Nanobody design against a streptococcal DUF1934 protein

The surface covered by this nanobody (VHH) lay mostly on the strands of its target, a DUF1934 domain-containing protein from Streptococcus, and extended onto neighbouring loops. It mixed nonpolar side chains with glutamates and other polar groups. All structures and outcomes described here were computed from models of the interface, and none was measured.

Target sequence: MQIKIYNTIQMEEQTELIEEIHDCQWTNKGDYDYLIHQNSQNEKVVIKLNHKELVMTRFSNPKSIMRFLKGNLDFAAIPTSMGVQRLVTRTKTFQLDRDSQQLHLIYDLLTDPEADRPLASYDMRIAWGD

Starting nanobody: QVQLVESGGGLVQAGGSLRLSCAASGRILSTDPIGWFRQAPGKERESVAAIIEGLGSIHYADSVKGRFTISRDNSKNTVYLQMNSLKPEDTAVYYCAAVNLLRSPHTGQKYYWGQGTQVTVSS

Folding the sequences together gives this model.
Amino acid sequence: MQIKIYNTIQMEEQTELIEEIHDCQWTNKGDYDYLIHQNSQNEKVVIKLNHKELVMTRFSNPKSIMRFLKGNLDFAAIPTSMGVQRLVTRTKTFQLDRDSQQLHLIYDLLTDPEADRPLASYDMRIAWGD
Amino acid sequence: QVQLVESGGGLVQAGGSLRLSCAASGRILSTDPIGWFRQAPGKERESVAAIIEGLGSIHYADSVKGRFTISRDNSKNTVYLQMNSLKPEDTAVYYCAAVNLLRSPHTGQKYYWGQGTQVTVSS
């Protein structure tokens, strides 16, 4: 089966569209779905989601983690060669449709919980299945 | 495209000071992490100092803490490395680097590198 990820990214005056399609393993355990794939850099990516939250873990060395809480703030920790960048996610839309196996996630990345302007804004659609 | 151009390298005696500059042009966001790396002959490239947006904004390698200071002038799109109390062990090519972290969470980061500037510290 496959995962398809479409992300429209707004940064200052730029718009970028990212489209990715990967082979995917899907497991349901309790209230959570786990979507496991490898990205184009051959790193394992695990997406854990339900109706309230999504946690994306990219198994770089060290790991990159992004958390999204429906209608709320959460955090991201993204390691770089210059240190770990710690950001805040602000989730504006979180719509999971399990019947069609789709998630629509609209969110901002902020430097801190009280930031007025986002660093970037995102419209992400995730679909999985055949 | 993004270009990073280093300047300010040279030869200096131990105990001396140098100030490196990195002029950034093209599409580097004021919020993109930016910093300095160095590579001595026969060694791996290592992080020296960086400005990283978010919680915890400035980082230094242990070997340079208290001697080096990184700073940024957004009006000139320039990052500086003030290097004081220089030691022969600081001899290296110094590179400016920036990284774009604002892509999709599951994609890798893109790094931009300058050409490097030589710093030589004589004993």

Residues are numbered sequentially along each chain, without an antibody numbering scheme. At the start, the binder's CDR3 loop made most of the contacts. Its L102 lay against target M11, L119 and A120 and formed a backbone hydrogen bond to target Y122, while its R103 paired with target E16. CDR1 reached target M11, E12 and L119, and parts of CDR2 and the framework met the target loop carrying S81 and M82. Each variant was made from the running best and compared with it.

1. The replacements L102I and Y111R, both in CDR3, gave a poorer predicted binder. I102 kept the backbone bond to target Y122 and the contacts with target L119 and A120, but lost target M11. R111 still hydrogen-bonded to target S81, though without the tyrosine's bond to that residue's backbone. Either loss could have contributed.

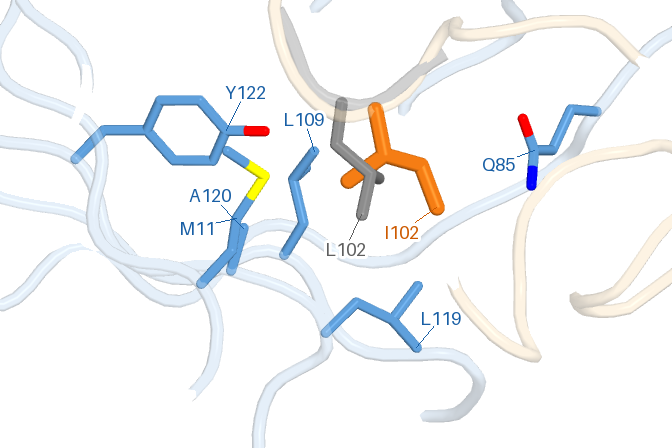
L102I near target M11, L119, A120 and Y122, with the old side chain gray, the new one orange and target residues blue. These views use one predicted model apiece and draw its polar contacts as dashes; a bond that most other predictions lack is treated as absent in the text.

2. S57R, in CDR2, was predicted to strengthen binding. The serine had made no steady contact, whereas the arginine hydrogen-bonded to target Q85 and to the backbone of target R86 and T111. A long side chain rich in hydrogen-bond donors could probably reach partners that serine could not. S57R was carried into the running best.

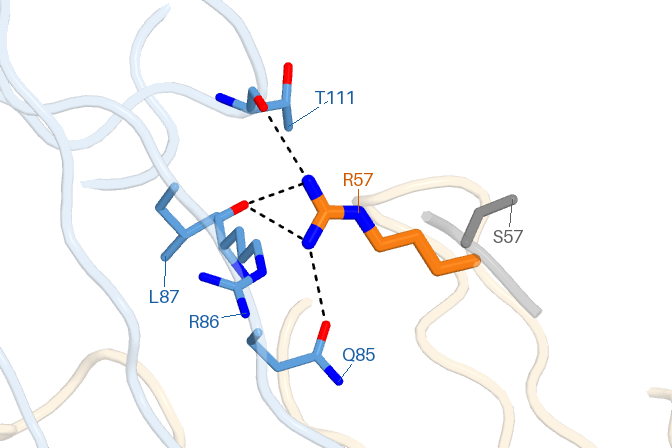
S57R with target Q85, R86, L87 and T111.

3. With H59L in CDR2, the variant was expected to be a weaker binder. Histidine and leucine both only grazed target M82, so the local contacts did not explain the result. Elsewhere, binder R57 lost its bond to the backbone of target R86 and binder I52 left target Q85, which may have outweighed new contacts in CDR3.

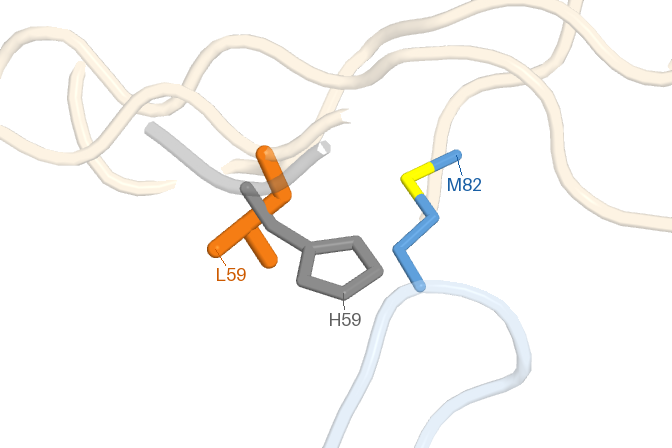
H59L beside target M82.

4. Three CDR3 replacements together, L101I, P105S and Y111T, were predicted to impair binding. I101 kept the leucine's contacts with target I78 and Q85. S105 stayed against target M66 but lacked the proline's backbone bond to target R58. T111 of the binder hydrogen-bonded to target S81 without the tyrosine's packing or its bond to the target backbone. No single replacement could be blamed.

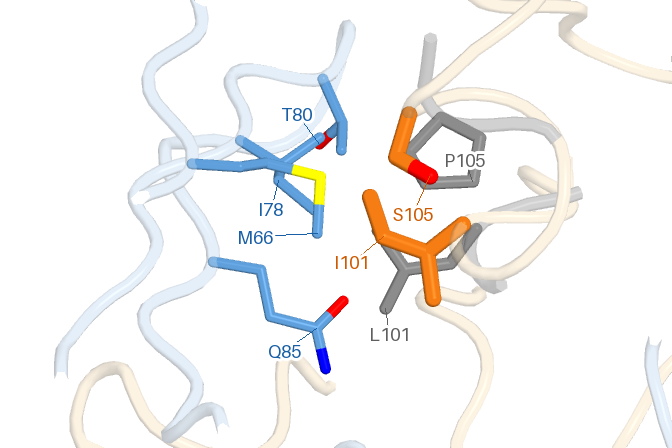
P105S and L101I among target M66, I78, T80 and Q85.

5. L102I, this time alone, made a poorer predicted binder. The backbone bond to target Y122 survived, but the side chain moved from target L119 and A120 to target I78, and binder R57 lost its bonds to target Q85 and R86. Isoleucine branches closer to the backbone than leucine, which may have altered how the loop sat in this particular background.

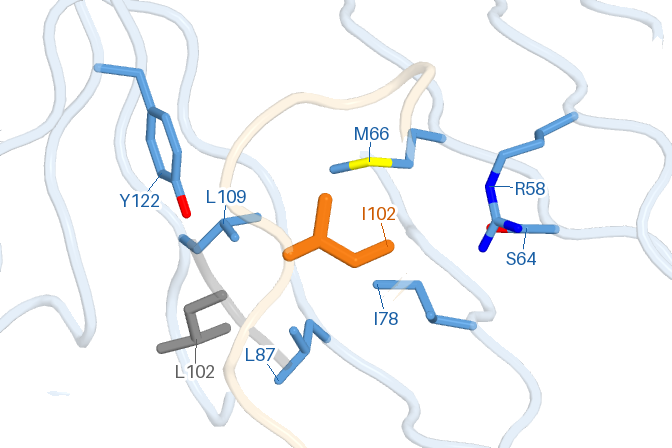
L102I with target I78, L87, L109 and Y122.

6. L29G in CDR1 and L101Y in CDR3 were together predicted to weaken binding. Glycine gave up the leucine's contact with target M11 and scarcely reached target E12. The tyrosine added target T80 and L87 to the existing contacts with target I78 and Q85, while binder I52 and L55 lost contacts nearby. Wider coverage by one ring did not ensure a better interface overall.

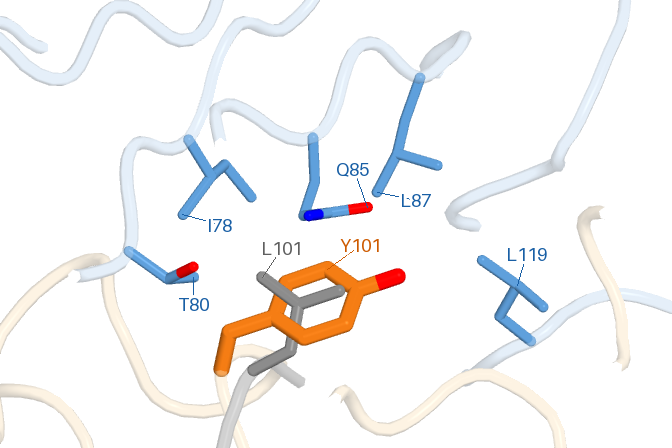
L101Y among target I78, T80, Q85 and L87.

7. The variant combining P33E, L102I and Y111R was expected to be a stronger binder. In CDR1, P33 had only brushed target M82, but E33 hydrogen-bonded to both the side chain and the backbone of target S81, which R111 now hardly met. I102 lay against target M11, L109 and L119 and kept its backbone bond to target Y122. A carboxylate suits a serine's hydroxyl and backbone amide, so E33 plausibly took over the tyrosine's role. It was not tested alone, however, and all three replacements were carried forward.

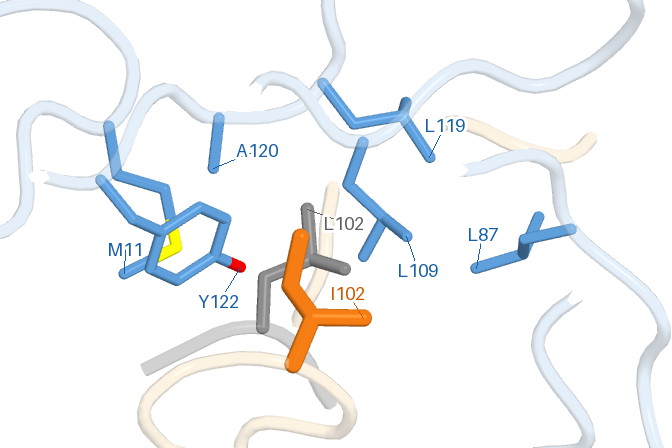
L102I with target M11, L109, L119 and Y122.

8. R27I, in CDR1, left predicted binding about the same. The arginine's salt bridge to target E13 gave way to a contact between isoleucine and target Q14. Salt bridges exposed to water often contribute little, which may have been the case here. The running best kept R27.

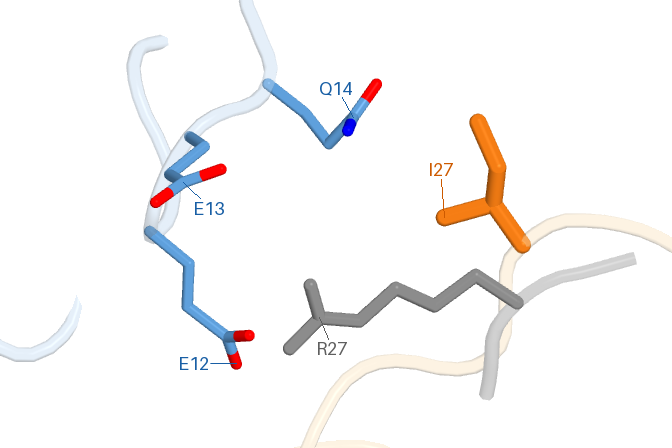
R27I near target E12, E13 and Q14.

9. For L55Y, in CDR2, the result was a poorer predicted binder. The leucine had rested on target Q85, and the tyrosine also reached target L87 and L119, while binder R27 lost its salt bridge to target E13. These changes did not clearly explain the decline, although the large ring may have fitted awkwardly.

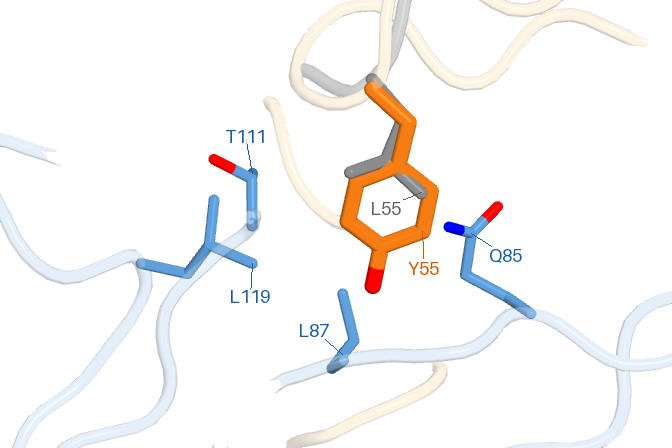
L55Y with target Q85, L87, T111 and L119.

10. L29V made no appreciable difference to predicted binding. The valine kept the leucine's contact with target E12 and also touched target M11. The position evidently tolerated a smaller nonpolar side chain, but the running best was unchanged.

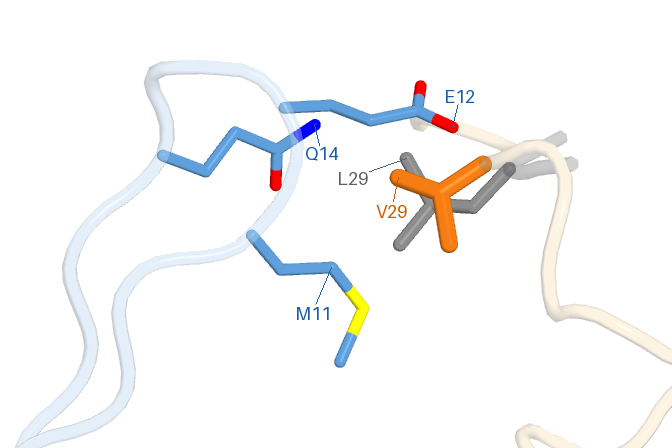
L29V beside target M11, E12 and Q14.

11. R57P, I58W and N100D were together predicted to impair binding severely. P57 still touched target M82 but could not supply the arginine's hydrogen bond to target Q85. W58, like the isoleucine before it, was barely within reach of target M82, and D100 lost the asparagine's contact with target M11. Losing R57 was a plausible cause given variant 2, though proline may also have strained CDR2, and the aspartate added negative charge near an acidic part of the target.

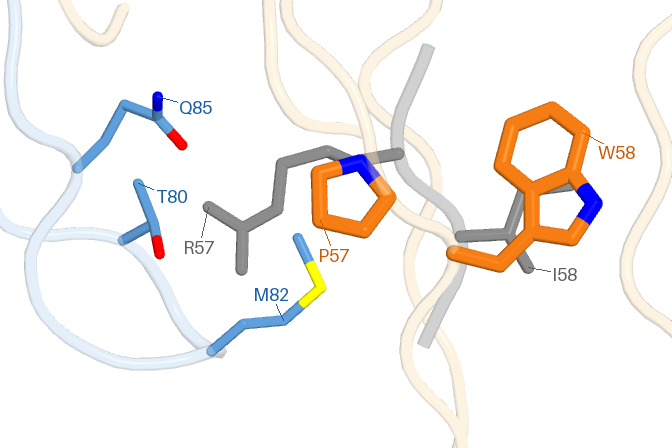
R57P and I58W near target T80, M82 and Q85.

12. With L55I and N100R, the variant was expected to bind about as well as the running best. I55 kept target Q85 and added target L119, while R100 lost the asparagine's contact with target M11 and found no steady partner. The effects may have been small or may have cancelled. Neither replacement was kept.

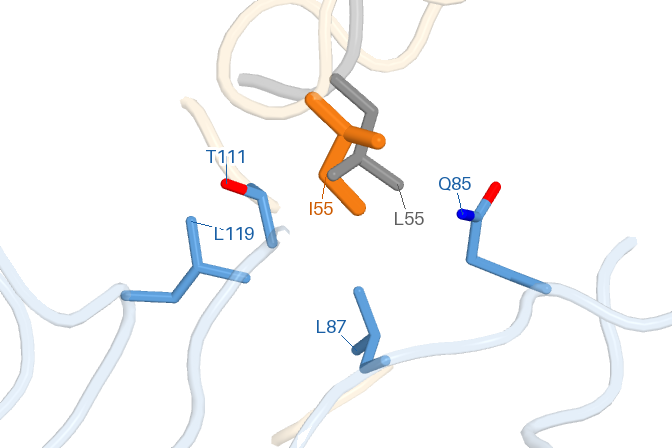
L55I with target Q85, L87, T111 and L119.

13. The set I51Y, I52V and I102S was predicted to weaken binding. In CDR2, Y51 lost a marginal contact with target M82, and the shorter V52 no longer reached target T80 or M82. S102 retained target M11 and the backbone bond to target Y122 but left target L109 and L119. A small polar side chain probably covered these leucines poorly, although its effect was not isolated.

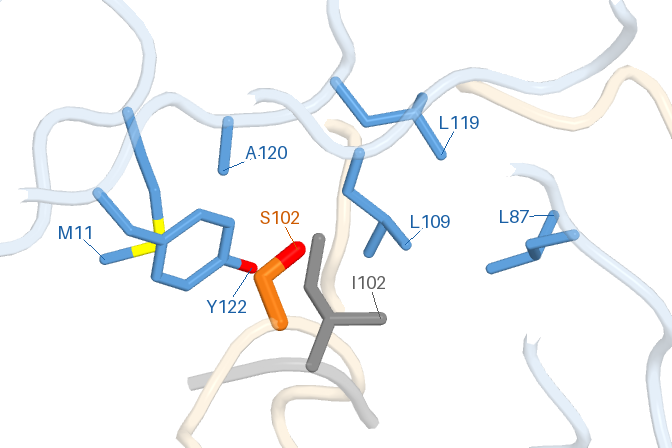
I102S among target M11, L109, L119 and Y122.

14. I52L, I102P and G108P produced a far poorer predicted binder. L52 kept target T80 and exchanged target M82 for Q85. P102 left target M11, L109 and L119 for I78 and lost the backbone bond to target Y122. P108 lay against target N39 and Q41 but lost the glycine's backbone bond to Q41. Proline has no amide hydrogen to donate and restricts the backbone, so the two prolines probably disrupted the way CDR3 was held against the target.

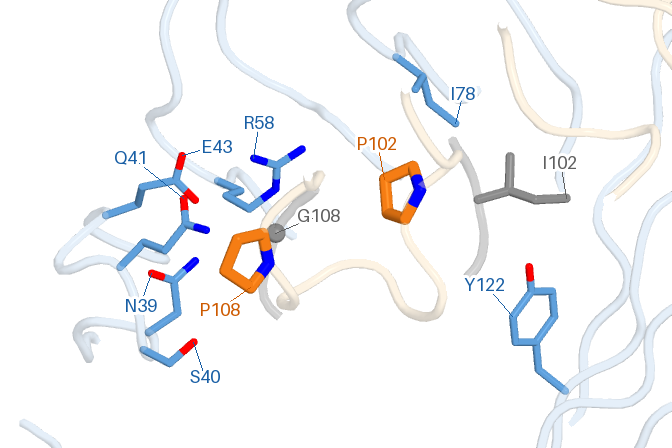
I102P and G108P with target N39, Q41, I78 and Y122.

15. The pair L29S and H59L was predicted to improve binding. S29 replaced the leucine's nonpolar contact with a hydrogen bond to target E12, a natural pairing of hydroxyl and carboxylate. L59 lay against target M82, as the histidine had, and framework residues F37 and S47 of the binder gained contacts with target S81. H59L alone had been unfavorable in variant 3, so the gain may have depended on S29 or on the changes adopted since. Both replacements joined the running best.

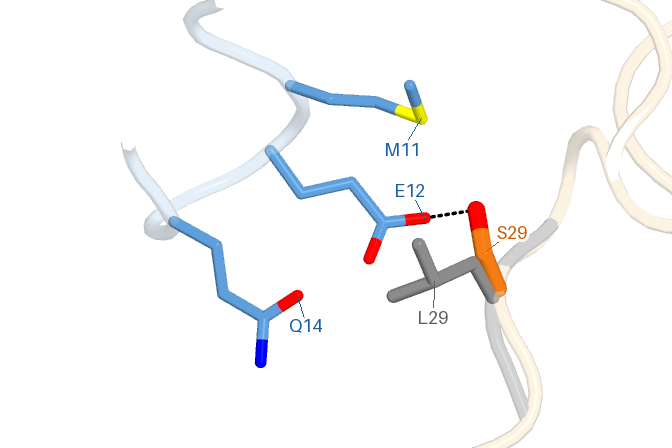
L29S beside target M11, E12 and Q14.

16. A50W, in CDR2, was expected to give a much weaker binder. The alanine had sat just at the edge of target S81 and M82. The tryptophan pressed against S81, while binder F37 lost that residue and binder S47 lost both. The bulky ring most likely pushed the target loop away from the framework.

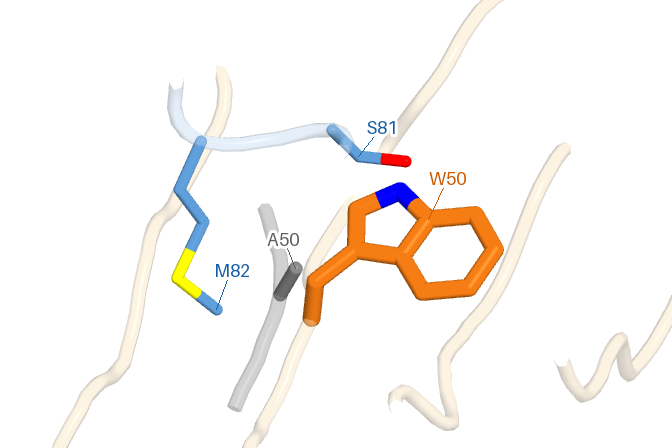
A50W next to target S81 and M82.

17. Predicted binding was essentially unchanged by S29P. The proline lost the serine's hydrogen bond to target E12 and only skimmed that residue, while binder Q109 gained a contact with target P79. The hydrogen bond therefore seemed dispensable, a caution against crediting it for variant 15. The running best retained S29.

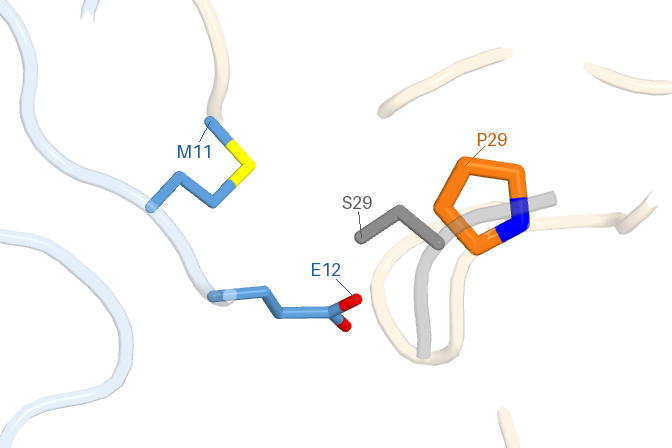
S29P near target M11 and E12.

18. E33I, L59H and I102L together were predicted to weaken binding greatly. I33 touched target T80 and M82 but could not form the glutamate's hydrogen bonds to target S81. H59 still met target M82, and L102 kept target L109, L119 and Y122 while losing M11. The latter two replacements restored starting residues with modest changes in contact, so the loss of E33 was the likeliest cause, though it was not isolated.

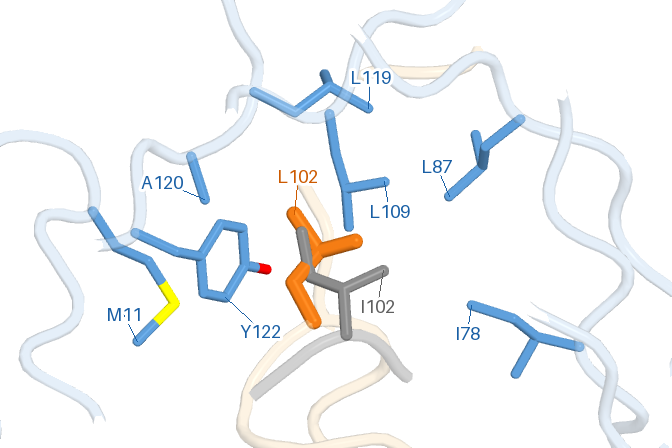
I102L with target M11, L109, L119 and Y122.

The best design overall was variant 15, which carried L29S, P33E, S57R, H59L, L102I and Y111R. It was a far better predicted binder than the starting nanobody, and its modelled interface was assigned high confidence.

Final nanobody: QVQLVESGGGLVQAGGSLRLSCAASGRISSTDEIGWFRQAPGKERESVAAIIEGLGRILYADSVKGRFTISRDNSKNTVYLQMNSLKPEDTAVYYCAAVNLIRSPHTGQKRYWGQGTQVTVSS

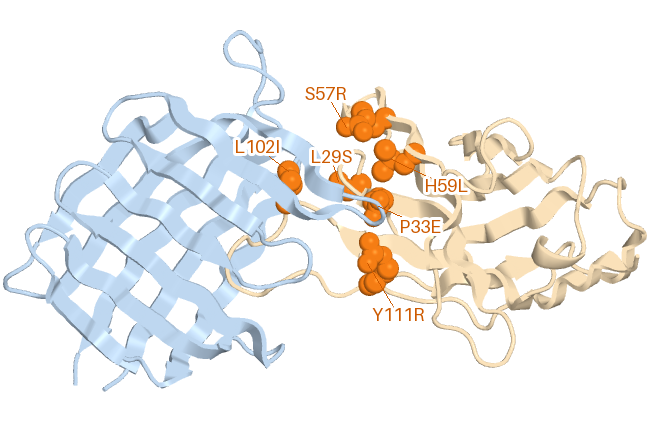
The whole final complex, with the target pale blue, the binder pale orange and the side chains that differ from the start as orange spheres.

Against this target, the predictions favor a long hydrogen-bond donor, arginine, at binder position 57 to reach target Q85, and an acceptor such as glutamate at position 33 to engage target S81. They favor an aliphatic side chain at position 102 over target M11, L109 and L119, with its backbone free to bond to target Y122. Isoleucine there and leucine at position 59, against target M82, were favorable only in combination with other replacements. The rest of CDR3 also carried the modelled interface: binder R103 paired with target E16, binder P105 and H106 lay against target M56, and the backbone of binder residues 107 to 109 bonded to target Q41. Binder positions 27 and 29 appeared tolerant.

The predictions argue against bulky aromatic side chains at binder positions 50 and 55. With less certainty, because these came in combinations, they also disfavor proline at 57, 102 or 108, a small polar residue at 102, and a nonpolar residue in place of E33.